# A minibinder for a DNA repair methyltransferase

A tryptophan on a helix marks this site on methylated-DNA--protein-cysteine methyltransferase from Alphaproteobacteria. The site also includes a loop proline, a histidine, an arginine and several acidic residues.

Target: MYSATLSTPVGPLTVTSNGTAITRVSWEGPKGHDARPELTEALSQLDAYFEGTLKDFDLPLAVEAPAFQVQVCEVMQSIPFGETLTYGDIAKRLDVPAQAIGQACGGNPIPVIIPCHRVLGATSLGGYSGEGGVETKVWLLRHEGAAGLLI

Starting minibinder, 94 residues: SLHLVNAIITYLIYIYIFLKKMFNYVALKQARGENPARVRELFERTLKEAEELEKEVEEYYNSLSDKYKEQKEQLEELLKRVRELIRETKEALS

This is the structural model for those sequences.
Amino acid sequence: MYSATLSTPVGPLTVTSNGTAITRVSWEGPKGHDARPELTEALSQLDAYFEGTLKDFDLPLAVEAPAFQVQVCEVMQSIPFGETLTYGDIAKRLDVPAQAIGQACGGNPIPVIIPCHRVLGATSLGGYSGEGGVETKVWLLRHEGAAGLLI
Amino acid sequence: SLHLVNAIITYLIYIYIFLKKMFNYVALKQARGENPARVRELFERTLKEAEELEKEVEEYYNSLSDKYKEQKEQLEELLKRVRELIRETKEALS
Repeated sequence: MYSATLSTPVGPLTVTSNGTAITRVSWEGPKGHDARPELTEALSQLDAYFEGTLKDFDLPLAVEAPAFQVQVCEVMQSIPFGETLTYGDIAKRLDVPAQAIGQACGGNPIPVIIPCHRVLGATSLGGYSGEGGVETKVWLLRHEGAAGLLI
Repeated sequence: SLHLVNAIITYLIYIYIFLKKMFNYVALKQARGENPARVRELFERTLKEAEELEKEVEEYYNSLSDKYKEQKEQLEELLKRVRELIRETKEALS
């Protein structure tokens, strides 16, 4: 496993690779300094995203999780920059309880790149498992110009 | 109502947090000499948005009944922080 770290408005993000694909983004743990092509590209795209010049990530991803988690991550990846879905929207699409969607979103191993912050509750922002919790989710949504339901 | 007042204050605080986090990120890029034209653009946007926030906080403070004493004190503290951010951003641009 390889890793590299980028300073961002939402804190340092460490990106982890299996040597060919991105497997994790995390706020916690030791900083990384590996010089892998897929990490260099991920850090470049993350920096462009936070600078406001990149809206869509184009990176090799490997979600190393049970099939349901992978399925939910694929739906989240489909939500465009600046747009949102509700937990209920995804639950209806996948024919499962909304609680299961919330748990899968919270278990997202590649936050920011896989946009779990774009998934909201029907009348609330919902939760966020990244550093800073809901505060980070609000930051990302405001950065994207998304959803008038921030308050 | 008190719930609406607290919701509006929370919203204004989140705007401040957004701007402060963006400022810190851009200041780090400036210190590293990274992408100076983009850094200037981002500071200019931050300054404009911070000045708009200052106006909104002042206007809401002035519109709010004196019975909301604690809420007015929160707005005074927020206004102080927004003004500090404006000053810091102007210094970064100078």

All structures and binding outcomes here are computed rather than measured. Each round mutates the binder, beginning from the running best, and the contact partners named are always target residues.

## Round 1: A7L/K21I

In binder helix 1, A7 has no stable contact, while K21 rests against target P9 and W139. What does A7L/K21I do to the interaction?

It is predicted to loosen it greatly, so the starting design stays. No reliable binding arrangement emerges. Branched, uncharged isoleucine may replace lysine poorly, but the two mutations' effects cannot be separated.

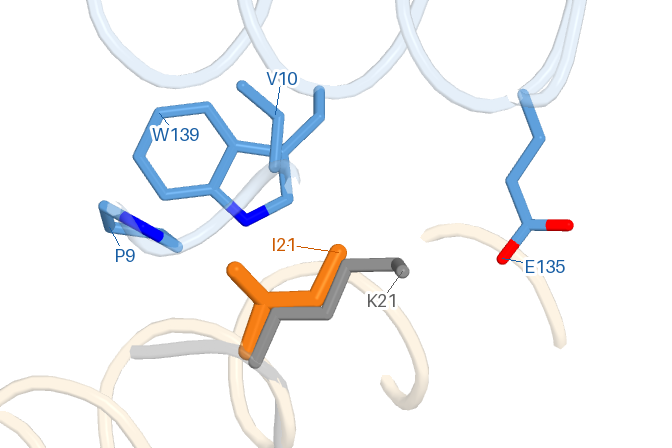
K21I overlaid on the earlier pose, with the old side chain gray, the new one orange, and target P9, V10, E135 and W139 blue. Here and below, any dashes link polar atoms that lie close in one sampled model; the description keeps to bonds found in a majority of the models.

## Round 2: Y25Q

Y25, in helix 1, touches target T8, P9, F50 and E51 and hydrogen-bonds to D47. Might the Y25Q variant bind more poorly?

Yes, much poorer binding is expected, and the binder's placement becomes uncertain. Glutamine can form hydrogen bonds, but probably cannot replace the ring's broad packing surface.

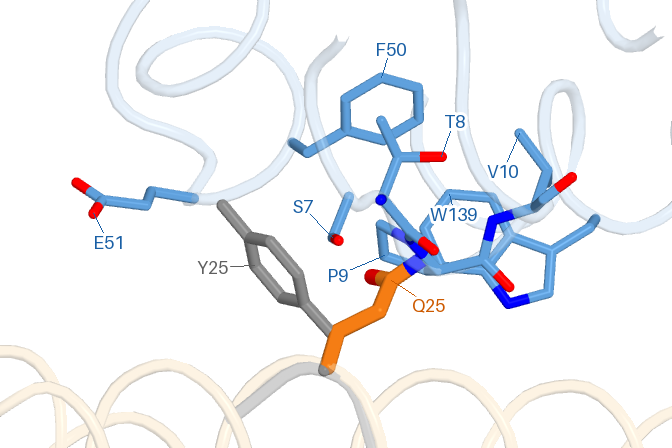
Y25Q overlaid on the earlier pose, near target T8, P9, F50 and E51.

## Round 3: R38H

From helix 2, R38 lies against target E51 and hydrogen-bonds to its backbone. Does R38H reduce the binder's hold?

Yes, the predicted hold falls sharply, with no convincing complex. Histidine is shorter and usually neutral, so it may neither reach that backbone nor complement the glutamate's charge.

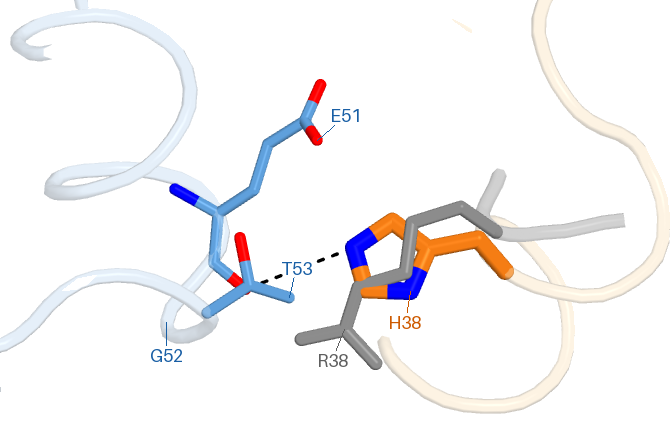
R38H beside target E51, G52 and T53.

## Round 4: K21L

Binder K21, which contacts target P9 and W139, now changes alone. Any binding benefit from K21L?

None; it is a major predicted liability, leaving the binding mode unresolved. Although both partners are hydrophobic, the position seems to need lysine's reach or positive charge.

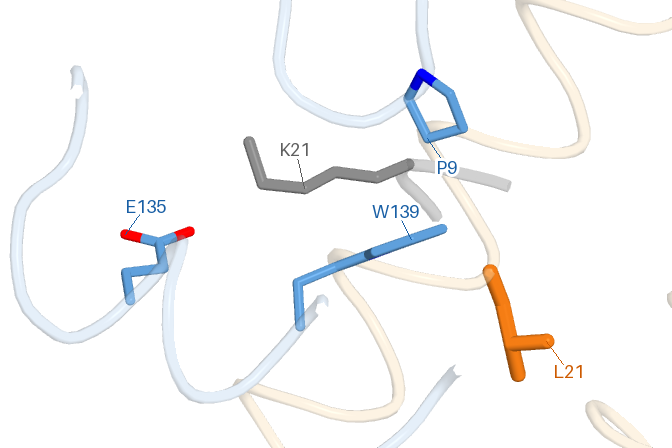
K21L overlaid on the earlier pose, near target P9, E135 and W139.

## Round 5: Y11S

Y11, in helix 1, only grazes target R142 and I151. Is Y11S affinity-enhancing, affinity-reducing or neutral?

It is strongly affinity-enhancing in the prediction and becomes the running best. S11 settles against I151. A bulky ring that contributes little contact may obstruct a close approach, which the small serine allows.

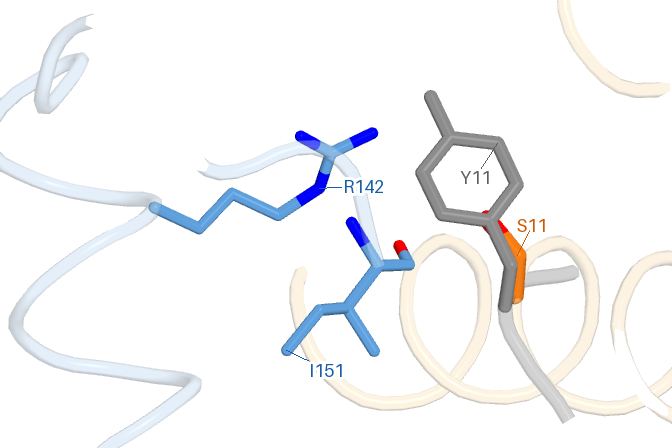
Y11S beside target R142 and I151.

## Round 6: F18D/L28V

In helix 1, F18 nestles against target W139, R142 and H143, with a backbone hydrogen bond to W139, while L28 brushes S7. How does F18D/L28V affect the interaction?

The modelled interaction loosens severely, and the binder cannot be placed reliably. Trading an aromatic ring for a short carboxylate plausibly removes important packing, though L28V may contribute.

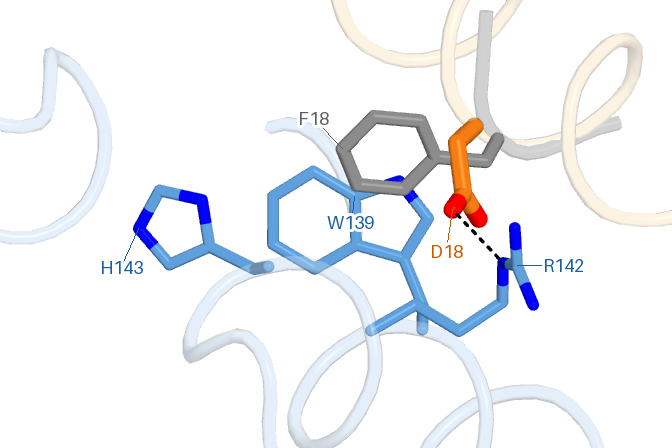
F18D beside target W139, R142 and H143.

## Round 7: I17N

I17, in helix 1, leans on target E135. Might I17N be expected to weaken binding?

No, predicted binding is similar, and the running best keeps isoleucine. N17 hydrogen-bonds to E135, perhaps compensating for the packing it gives up.

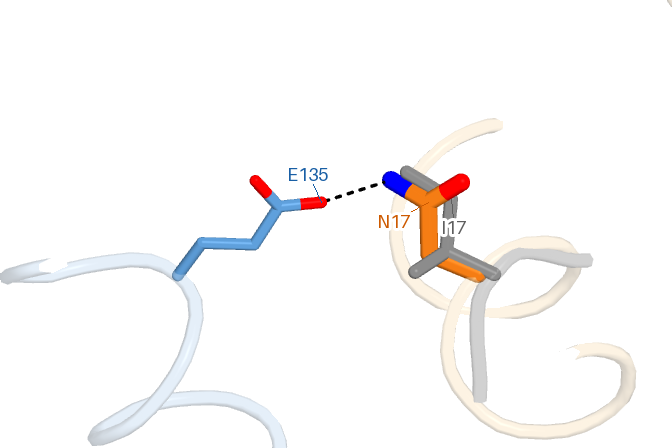
I17N beside target E135.

## Round 8: Y25V

Binder Y25 spans target T8, P9, F50 and E51 while hydrogen-bonding to D47. Does Y25V weaken the binder's grip?

Yes, the computed grip is far weaker, and no trustworthy pose remains. Valine is hydrophobic but probably too short to span these residues, and it also suits helices less well.

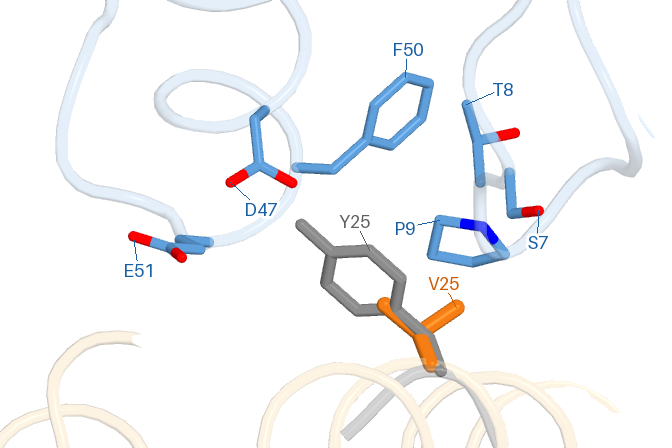
Y25V overlaid on the earlier pose, near target T8, P9, D47, F50 and E51.

## Round 9: I15A/Y25F

In helix 1, I15 presses against target R142, and Y25 combines ring packing with hydrogen bonds to the side chain and backbone of D47. Any benefit from I15A/Y25F?

Yes, there is a predicted benefit, and both mutations join Y11S in the running best. A15 scarcely reaches R142. F25 keeps T8, P9, F50 and E51 but loses the D47 bonds, which therefore appear dispensable. The contacts do not explain the gain, and neither mutation can be credited alone.

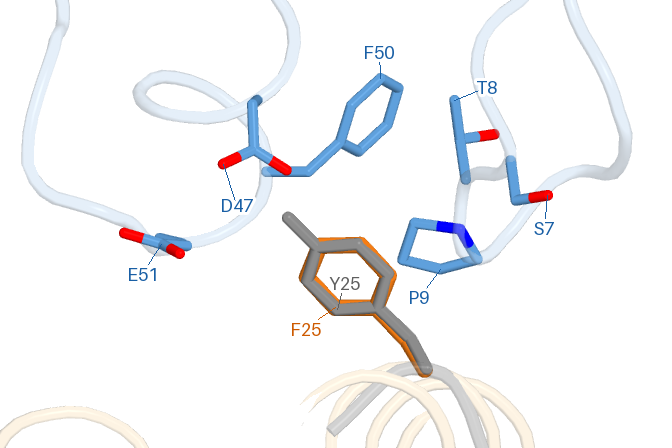
Y25F beside target T8, P9, D47, F50 and E51.

## Round 10: L42K

L42, in helix 2, sits against target E51. Does L42K enhance affinity, reduce it or leave it alone?

It greatly reduces predicted affinity. K42 forms a salt bridge with E51, but binder F25 loses F50 and E51 while gaining S7, and binder K21 loses P9. The new charge pair seems to come at the expense of more valuable packing.

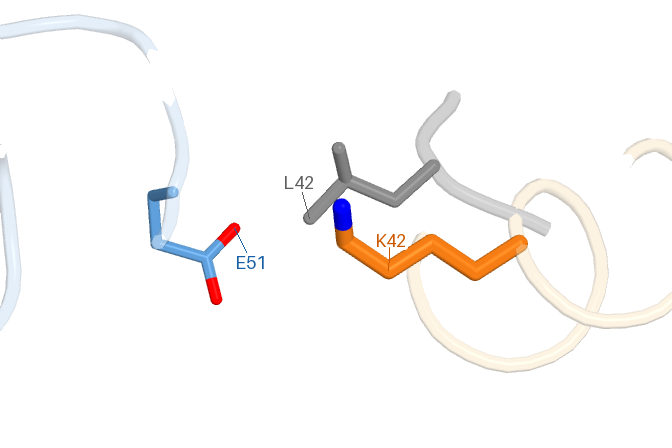
L42K beside target E51.

## Round 11: K21R

In the running best, K21 touches target P9 and W139 and also forms a salt bridge with E135. What does K21R do to the interaction?

Nothing notable; the predicted interaction holds, and lysine stays. R21 preserves those contacts and adds a hydrogen bond to the P9 backbone. Unlike leucine or isoleucine, it retains length and positive charge, which likely explains the tolerance.

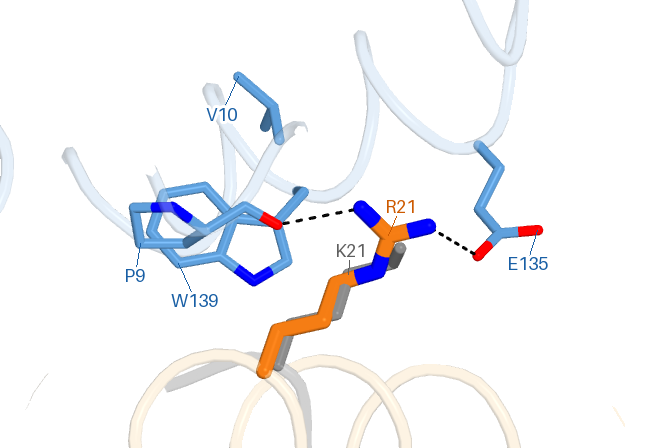
K21R beside target P9, V10, E135 and W139.

## Round 12: L42Y

Binder L42 offers target E51 a medium-sized aliphatic side chain. Might the L42Y variant bind more poorly?

Yes, far poorer binding is expected, with no dependable docking. Tyrosine may crowd this spot. Together with L42K, this suggests that leucine's compact, nonpolar shape matters.

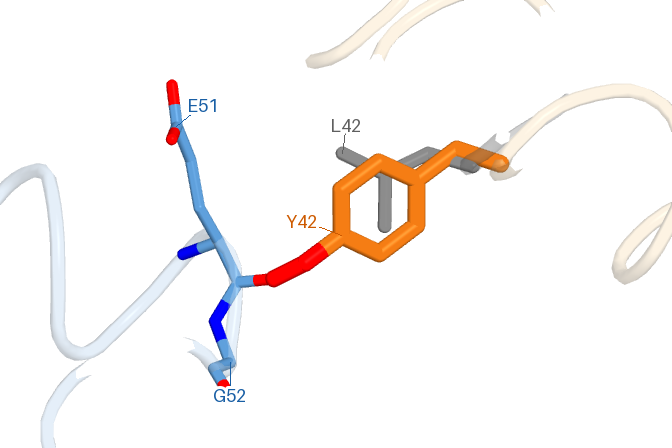
L42Y beside target E51 and G52.

## Round 13: F18L/K29R

Binder F18 contacts target W139, R142 and H143, while K29, further along helix 1, forms salt bridges with D47 and E51. Does F18L/K29R reduce the hold?

Yes, the modelled hold drops steeply, and the complex is poorly defined. Since arginine preserves the charge, the lost ring is the likelier cause, but neither mutation is tested alone.

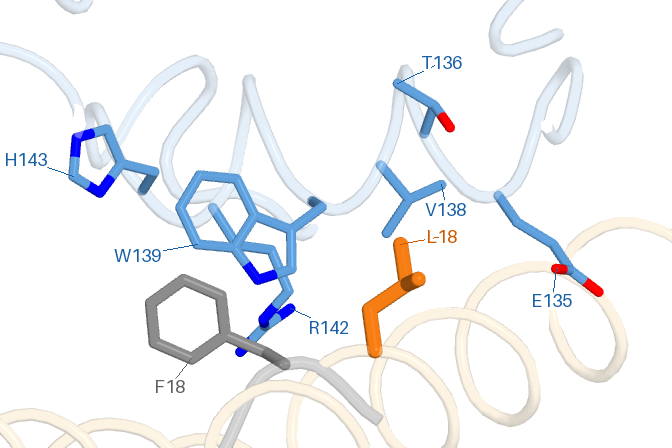
F18L with nearby target residues, including W139, R142 and H143.

## Round 14: F25L

Binder F25 covers target T8, P9, F50 and E51. Any binding benefit from F25L?

None; a large penalty is predicted, and the binder finds no clear seat. As with valine, hydrophobicity alone seems insufficient without a flat aromatic face.

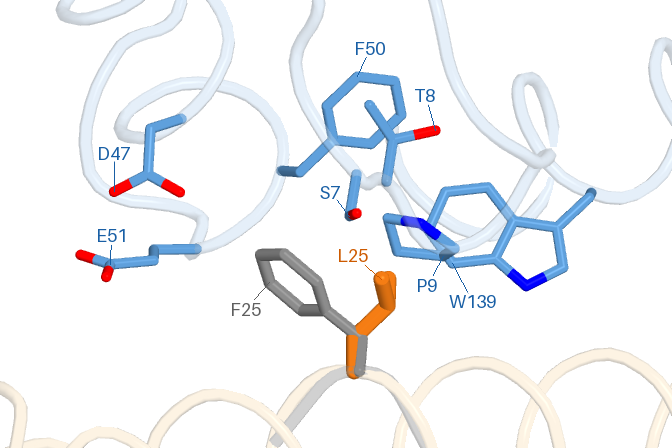
F25L overlaid on the earlier pose, near target T8, P9, F50 and E51.

## Round 15: F18Y

The ring of binder F18 lies among target W139, R142 and H143. Is F18Y affinity-enhancing, affinity-reducing or neutral?

It is predicted to be strongly affinity-enhancing and enters the running best. Y18 keeps the packing and backbone hydrogen bond, and adds a hydrogen bond to H143. Elsewhere, binder M22 gains contact with P9 and binder R38 gains a salt bridge with E51, while binder N35 loses its hydrogen bond to E51. The hydroxyl probably anchors a ring that already fits.

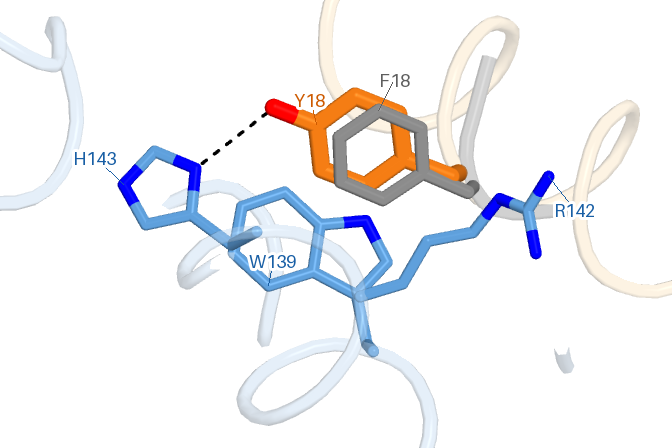
F18Y beside target W139, R142 and H143.

## Round 16: Y18D/F25E

Binder Y18 engages target W139, R142 and H143, while F25 meets S7, T8, P9, F50 and E51. What does Y18D/F25E do to the interaction?

It loosens the predicted interaction drastically, leaving no credible bound arrangement. Both rings disappear, and target D47 and E51 may repel the new glutamate, though each mutation's share is unknown.

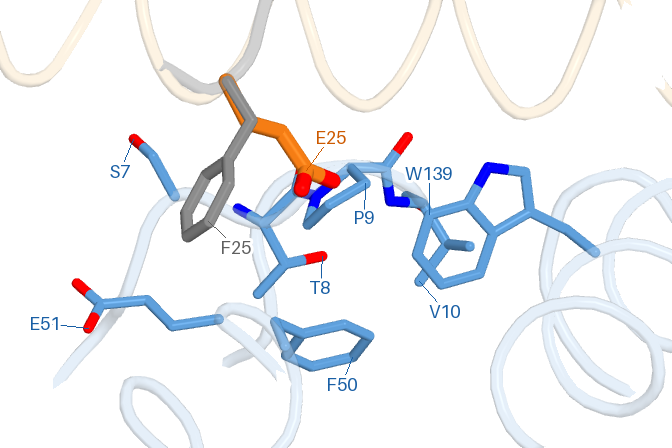
F25E overlaid on the earlier pose, near target S7, T8, P9, F50 and E51.

## Round 17: S11N/F25R

Binder S11 now hydrogen-bonds to the backbone of target L150, and F25 rests on S7, T8, P9, F50 and E51. Might S11N/F25R bind more poorly?

Yes, much poorer binding is expected, and the pose is uncertain. Arginine's charge may not compensate for the lost ring, even near acidic residues, and asparagine may fit poorly beside L150. Either could be responsible.

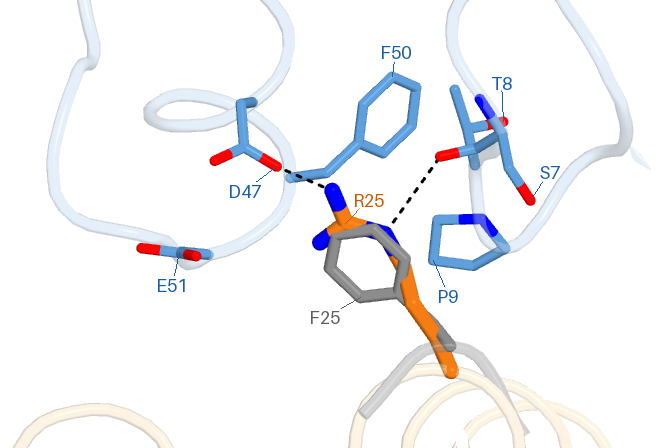
F25R beside target P9, D47, F50 and E51.

## What this target wants from a binder

The overall best is Y11S/I15A/F18Y/Y25F, with a confidently modelled interface and far better predicted binding than the start.

Final sequence: SLHLVNAIITSLIYAYIYLKKMFNFVALKQARGENPARVRELFERTLKEAEELEKEVEEYYNSLSDKYKEQKEQLEELLKRVRELIRETKEALS

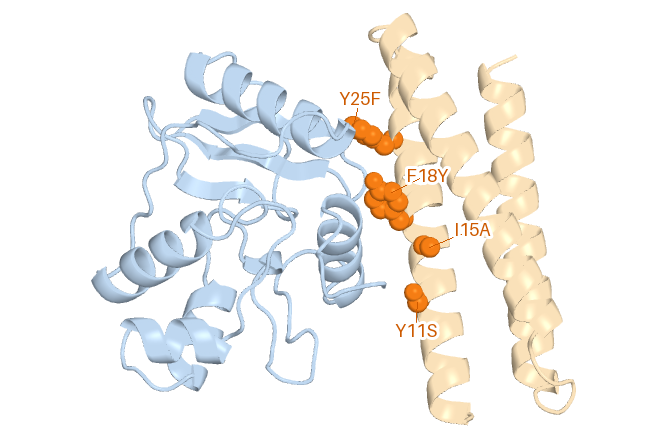
The final complex, with the target pale blue, the binder pale orange and side chains that differ from the start as orange spheres.

The predictions favor two aromatic anchors on binder helix 1: tyrosine at 18, against target W139, R142 and H143, and phenylalanine at 25, across the target's P9 loop, F50 and E51. Every variant lacking either ring fares much worse. Between them, position 21 favors long, positive lysine or arginine over branched hydrophobic residues. Position 11 prefers small serine to tyrosine, 17 accepts isoleucine or asparagine, and 15 accepts alanine, at least alongside Y25F.

Around target E51, the predictions favor keeping arginine at binder position 38 and leucine at 42. Binder Y14, M22 and K29 complete the interface, although their individual importance is untested. Above all, the models argue against giving up well-fitted packing, even in exchange for a new salt bridge.